The starting design is a 94-residue helical minibinder against an eclosion hormone-like protein from Rhipicephalinae ticks.

Target sequence, possibly one domain of the protein: MTWKPQLNWACVAIAVVHLVAARISTRLPEATMICIENCGQCKIMYGEYFDGGKCAEECVSTVGYIQPDCDIADTIIKYLRRKP

Starting binder: MKKLKDKLKEIAVFIFKIFEKGPDGATEEEIDRFAELAGMTEREKRRFKKEFREFQRLFKRARAKGNSRAKRVLNRQFLRFMLKYFRRYLRRQA

Predicted starting complex, target first:
Amino acid sequence: MTWKPQLNWACVAIAVVHLVAARISTRLPEATMICIENCGQCKIMYGEYFDGGKCAEECVSTVGYIQPDCDIADTIIKYLRRKP
Amino acid sequence: MKKLKDKLKEIAVFIFKIFEKGPDGATEEEIDRFAELAGMTEREKRRFKKEFREFQRLFKRARAKGNSRAKRVLNRQFLRFMLKYFRRYLRRQA
């Protein structure tokens, strides 16, 4: 009696779904973490004038979509304080 | 999902709170609280605290010498150190 092909196929499909889901899950946290790391670089660059906490908080809220770039003012101007 | 986002924001804000004042300004209570927020095991917490204290020592020396280049390098290294543990927390939530 051979193995039931449908059961083996279902196990493979479930495993593939879990592998793909794990891959997607690791990409989302990485985008957020890259975003937060950029916030940190801006904090190092601008010191007291940069609100790193607000920047990082928005990285989490948008899952890294905001993409702050310390060299492009439009991407970070909302995090720049007028006076510490 | 909403609870996880709130937790991630709390951790991120806490990292930058510590980052703003530097590791040499962090209290033992703050270090312990970050370890709890980031979900560290007892083994991880011991390693984290050992590494954190080394950063405290290095920052204290750089500050005493007024060496701004050394502080900038240390700030970058300290940020990566804190984010390493944050990234590890995120992976566990997947």

The binder lays helices 1 and 4 across a mostly helical site. On helix 1, F16 nestles among target I36, C39, G40, G52, G53 and A56, with L8 and K9 near target V60 on one side, and F19 and E20 at target K43 on the other. Helix 4 runs from target I44 to P29, covering target M33 and I36 with L83 and F86, while its R80 and R87 form salt bridges to target E37 and E30, respectively.

All structures and outcomes here come from comparing computed models, and none is measured. Each variant is made from the parent, the best design up to that point.

## Variant 1: F16L and R80K

Binder F16 sits in the patch around target I36, G40 and G53, and binder R80 pairs with target E37. The predicted effect on binding is strongly unfavorable. No reliable pose emerges. Leucine may cover the glycine-rich surface less well than a flat ring, or lysine may pair less well than arginine; the two cannot be separated.

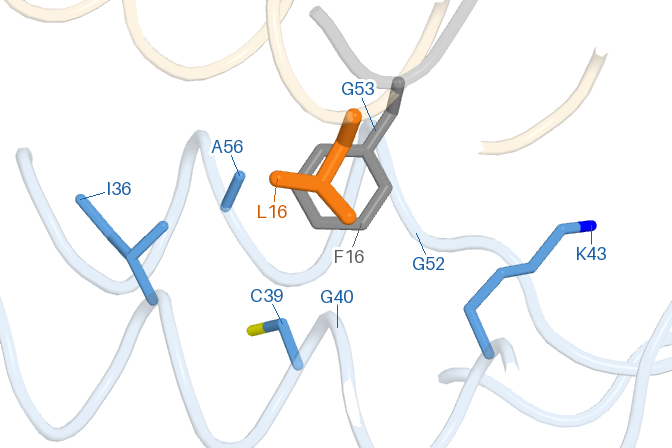
F16L beside target I36, G40, G53 and A56, with the old side chain gray, the new one orange and target residues blue. In every panel, a dashed line is a polar contact in that particular model; the text follows the consensus of the predictions, so the two can differ.

## Variant 2: K5F and R76L

Binder K5 hydrogen-bonds to the backbone of target S61, and binder R76 grazes target I44. This variant should bind about as avidly as the parent. F5 now rests on target V63 and L76 on target I44, perhaps only offsetting the lost hydrogen bond. Neither change is kept.

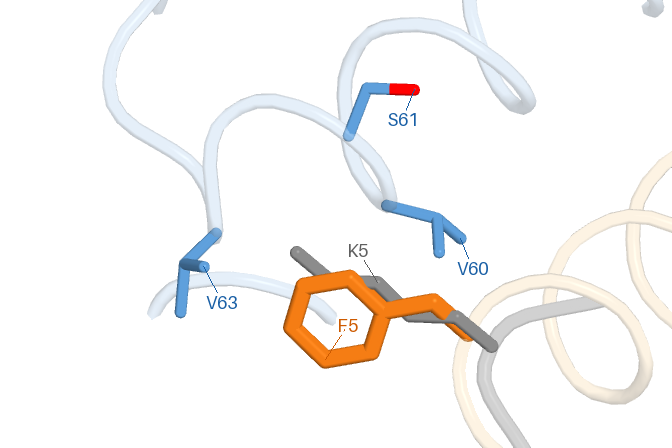
K5F near target V60, S61 and V63.

## Variant 3: F16W and F86L

Binder F16 covers the target's glycine-rich patch, while binder F86 lies against target M33 and I36. The variant is predicted to be far less able to bind. Its placement is uncertain. Tryptophan could be too bulky for the patch, and leucine could leave a gap over target M33.

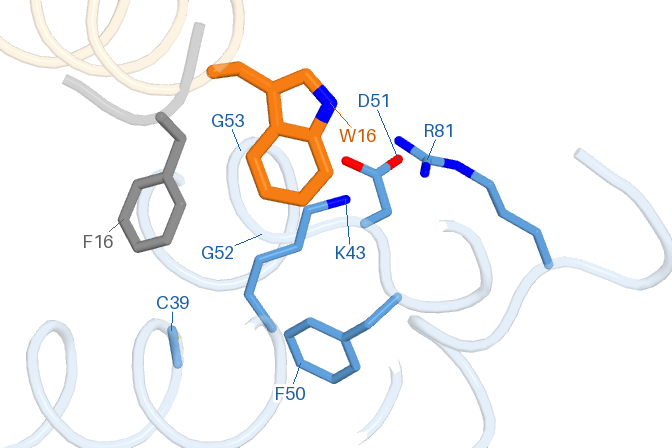
F16W laid onto the parent's pose, near target C39, K43, G52 and G53.

## Variant 4: F19Q and R87N

Binder F19 contacts target G40, K43 and I44; binder R87 pairs with target E30 and leans on target M33. With these changes, the binder is expected to bind much less strongly. There is no dependable complex to inspect, but giving up a nonpolar contact and a charge pair together is a plausible cause.

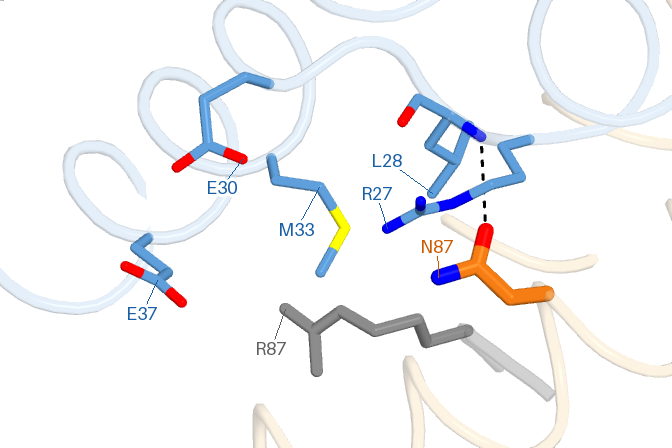
R87N with target E30, M33 and E37.

## Variant 5: K5E and A12E

Binder K5 reaches the backbone of target S61, and binder A12 lightly touches target I36, A56 and V60. The likely effect is that binding gets much weaker. The binder finds no convincing position. Glutamate cannot donate lysine's hydrogen bond, and at position 12 it may force a charge into a tight, nonpolar space near target E57.

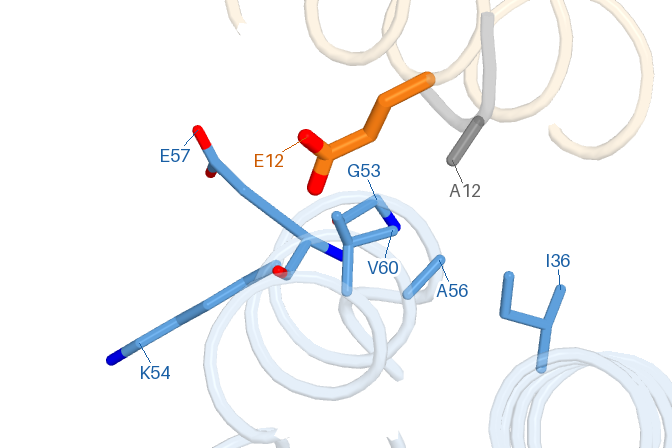
A12E laid onto the parent's pose, among target I36, A56, E57 and V60.

## Variant 6: A12R and N75Q

Binder A12 faces target I36, A56 and V60, and binder N75 rests on target I44. Modelled binding is sharply down against the parent, with no trustworthy pose. Both charges have now fared badly at position 12, suggesting a need for something small and neutral, though each came with a second change.

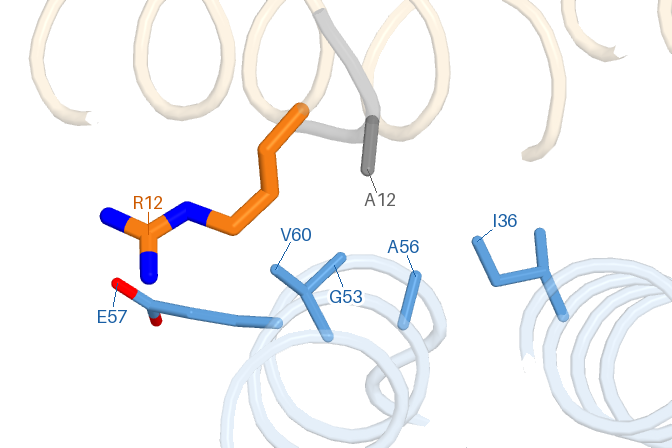
A12R laid onto the parent's pose, among target I36, A56, E57 and V60.

## Variant 7: K5R and R72Y

Binder K5 bonds to the backbone of target S61, and binder R72 just reaches target I44. The computed effect on binding is essentially null. R5 only brushes target V60 and S61, while Y72 settles on target I44. As in variant 2, extra packing may balance a lost hydrogen bond. The starting design remains the parent.

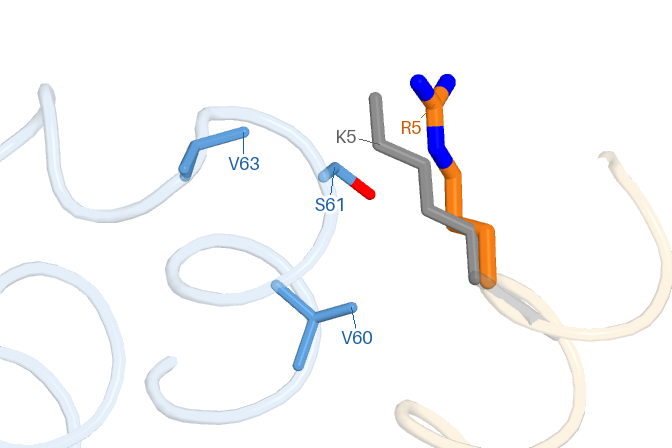
K5R near target V60, S61 and V63.

## Variant 8: R76M and A94Q

Binder R76 grazes target I44, and the binder's last residue, A94, has no steady contact. This variant should bind more avidly than the parent, and both changes are carried forward.

M76 lies against target E37, Q41 and I44, while Q94 skims target S25 and P29. Elsewhere on the binder, R80 gains packing on target E37, but L79, L83 and L90 lose theirs on target G40, E37 and M33, respectively. Methionine's flexible, uncharged chain may suit this helix face, although either change could be responsible.

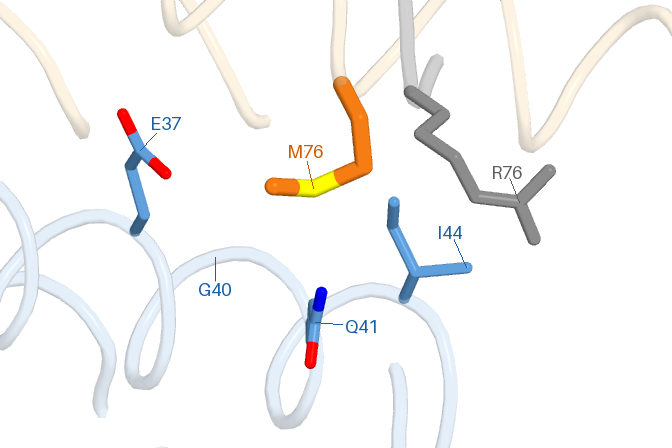
R76M with target E37, G40, Q41 and I44.

## Variant 9: L79H and L83V

In the new parent, L79 lightly touches target I36, E37 and G40, and L83 sits on target M33 and I36. The changes are expected to leave the binder far less able to bind. No clear arrangement emerges. Histidine may be too polar for the middle of the interface, and valine is shorter than leucine and less suited to a helix.

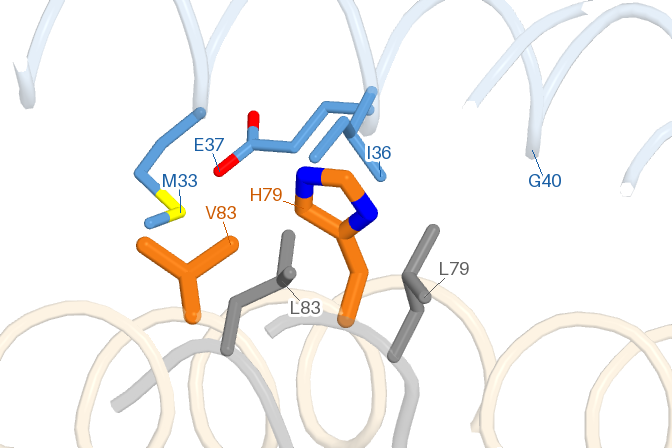
L79H and L83V laid onto the parent's pose, facing target M33, I36, E37 and G40.

## Variant 10: F16H and M76T

Binder F16 occupies the glycine-rich patch, and binder M76 meets target E37, Q41 and I44. So changed, the binder is predicted to bind much less strongly, and cannot be placed reliably. Leucine, tryptophan and histidine at position 16 have all accompanied large losses. This suggests that phenylalanine's size, flatness and nonpolar character matter together, though no variant changes it alone.

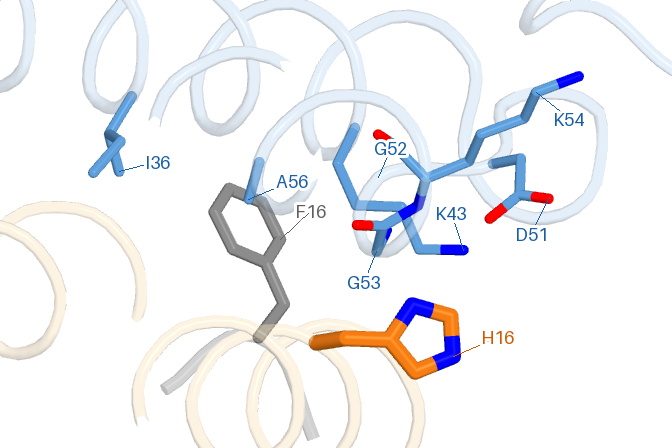
F16H with target I36, K43, G52, G53 and A56.

## Variant 11: R80F and R87Y

Binder R80 forms a salt bridge with target E37, and in this parent R87 rests on target M33. Binding is likely to get much weaker. The pose is too uncertain to interpret, but the changes remove two positive charges facing an acidic stretch of the target, and aromatic rings probably cannot replace them.

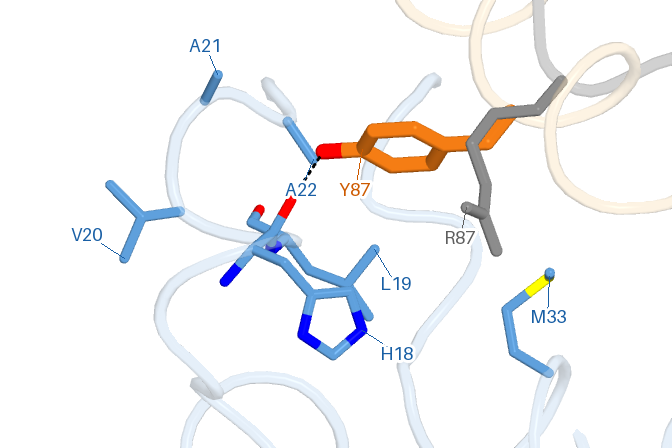
R87Y with target H18, L19, V20 and M33.

## Variant 12: N75A and Q94A

Binder N75 contacts target I44, and binder Q94 skims target S25 and P29. Predicted binding is roughly flat against the parent. A75 retains only a faint touch on target I44, and A94 has no steady contact. Neither original side chain seems essential, which points tentatively to M76 for the gain in variant 8. The parent keeps N75 and Q94.

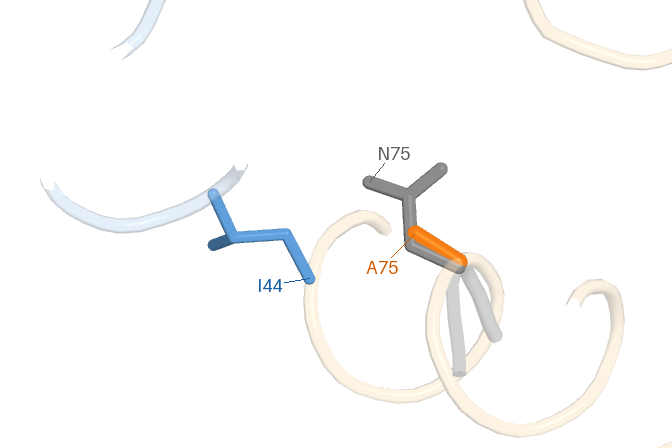
N75A beside target I44.

## Variant 13: F19L and F59M

Binder F19 lies on target G40, K43 and I44, whereas F59, on binder helix 3, has no steady target contact. The predicted effect on binding is favorable, and this variant becomes the parent.

L19 keeps target K43 and I44 but gives up G40, and M59 stays off the interface. Binder K5, F16 and L79 gain packing on target V60, K43 and E37, respectively, while binder A12, R72 and M76 lose it on target A56, I44 and E37. The smaller leucine may let the helices reseat, or M59 may act through the binder's fold; the contacts do not settle which.

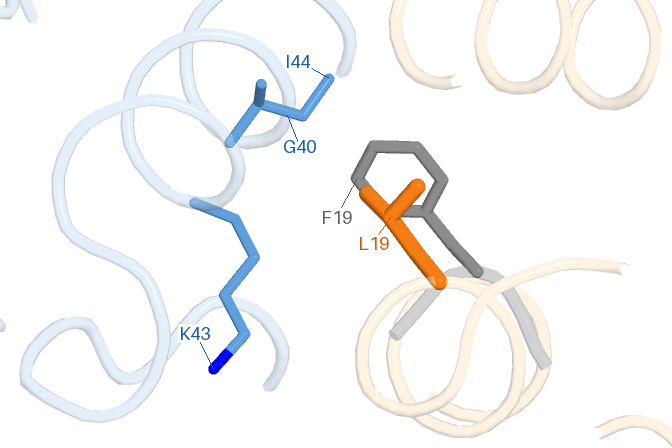
F19L with target G40, K43 and I44.

## Variant 14: N75A and L79H

Binder N75 rests on target I44, and binder L79 now lies against target E37 and G40. This variant should bind far less avidly than the parent. It has no well-defined pose. Since N75A was tolerated in variant 12, L79H is the likelier cause, perhaps because it buries a polar ring against the target helix.

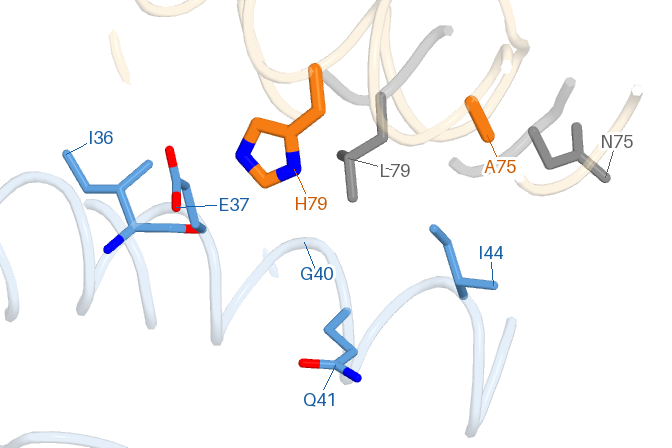
L79H and N75A with target E37, G40 and I44.

## Variant 15: L79H and L83V

The changes of variant 9 recur in the current parent, where L79 contacts target E37 and G40, and L83 contacts target M33 and E37. The binder is again predicted to be far less able to bind. Its position is unresolved, and the repeat suggests that both parents depend on at least one of these leucines.

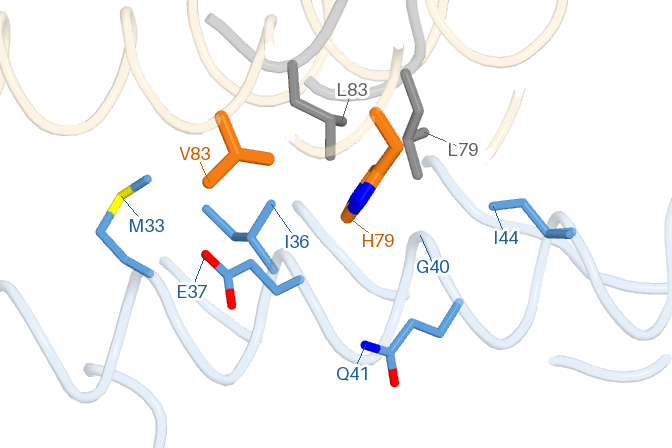
L79H and L83V with target M33, I36, E37 and G40.

## Variant 16: L8Y and L79T

Binder L8 sits on target V60, and binder L79 on target E37 and G40. With these changes, the binder is expected to bind much less strongly. No credible complex results. Threonine, like histidine, is more polar than leucine, which fits a need for nonpolar packing at position 79, but tyrosine could also crowd target V60.

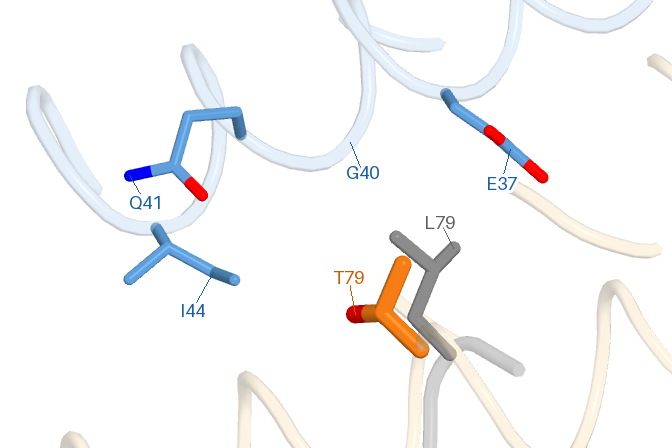
L79T with target E37, G40, Q41 and I44.

## Variant 17: K71E and M76R

Binder K71 has no steady target contact, and binder M76 lies on target Q41 and I44. The likely effect is that binding gets neither stronger nor weaker, and the changes are not kept. R76 only brushes those two residues, while binder L79 shifts its packing from target E37 to I44. That shift or E71 may compensate, but methionine looks dispensable here, so the source of the gain in variant 8 remains open.

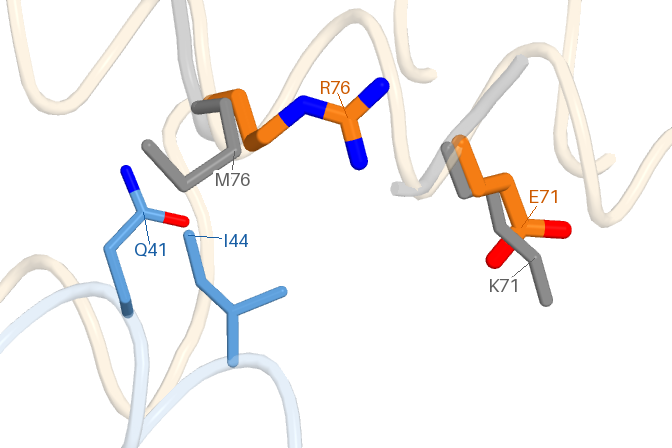
M76R and K71E with target Q41 and I44.

## The best design and what the target wants

The best design is variant 13, which carries F19L, F59M, R76M and A94Q. It is predicted to bind far better than the start, with a confidently modelled interface in which Q94 hydrogen-bonds to the backbone of target S25.

Final binder: MKKLKDKLKEIAVFIFKILEKGPDGATEEEIDRFAELAGMTEREKRRFKKEFREFQRLMKRARAKGNSRAKRVLNMQFLRFMLKYFRRYLRRQQ

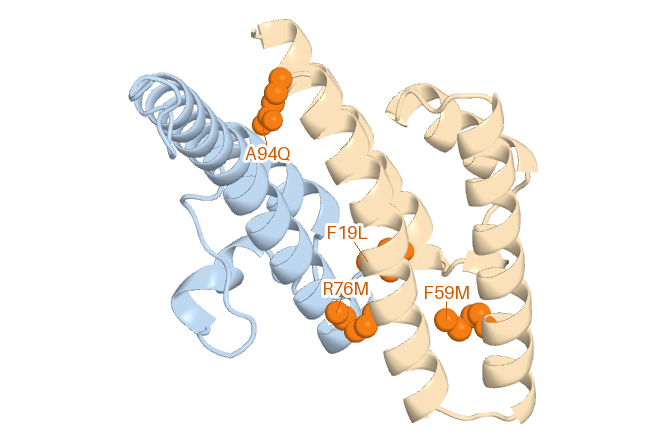
The whole final complex, with the target pale blue, the binder pale orange and side chains that differ from the start as orange spheres.

The predictions favor a closely fitted nonpolar center, although paired changes make each position's role an inference. On the binder, that means phenylalanine at 16 over the target's glycine-rich patch, a small residue at 12, and leucines at 79 and 83 along the target helix from M33 to G40. Binder L8, F86 and L90 extend this surface, and leucine suffices at 19. Beside it, arginines at 80 and 87 are favored opposite target E37 and E30.

Binder positions 5, 71, 72, 75, 76 and 94 appear more forgiving, and extra packing at the rim does not by itself ensure better predicted binding. The predictions argue against resizing the ring at 16, placing long charged residues at 12, making 16 or 79 polar, and trading both arginines for aromatics.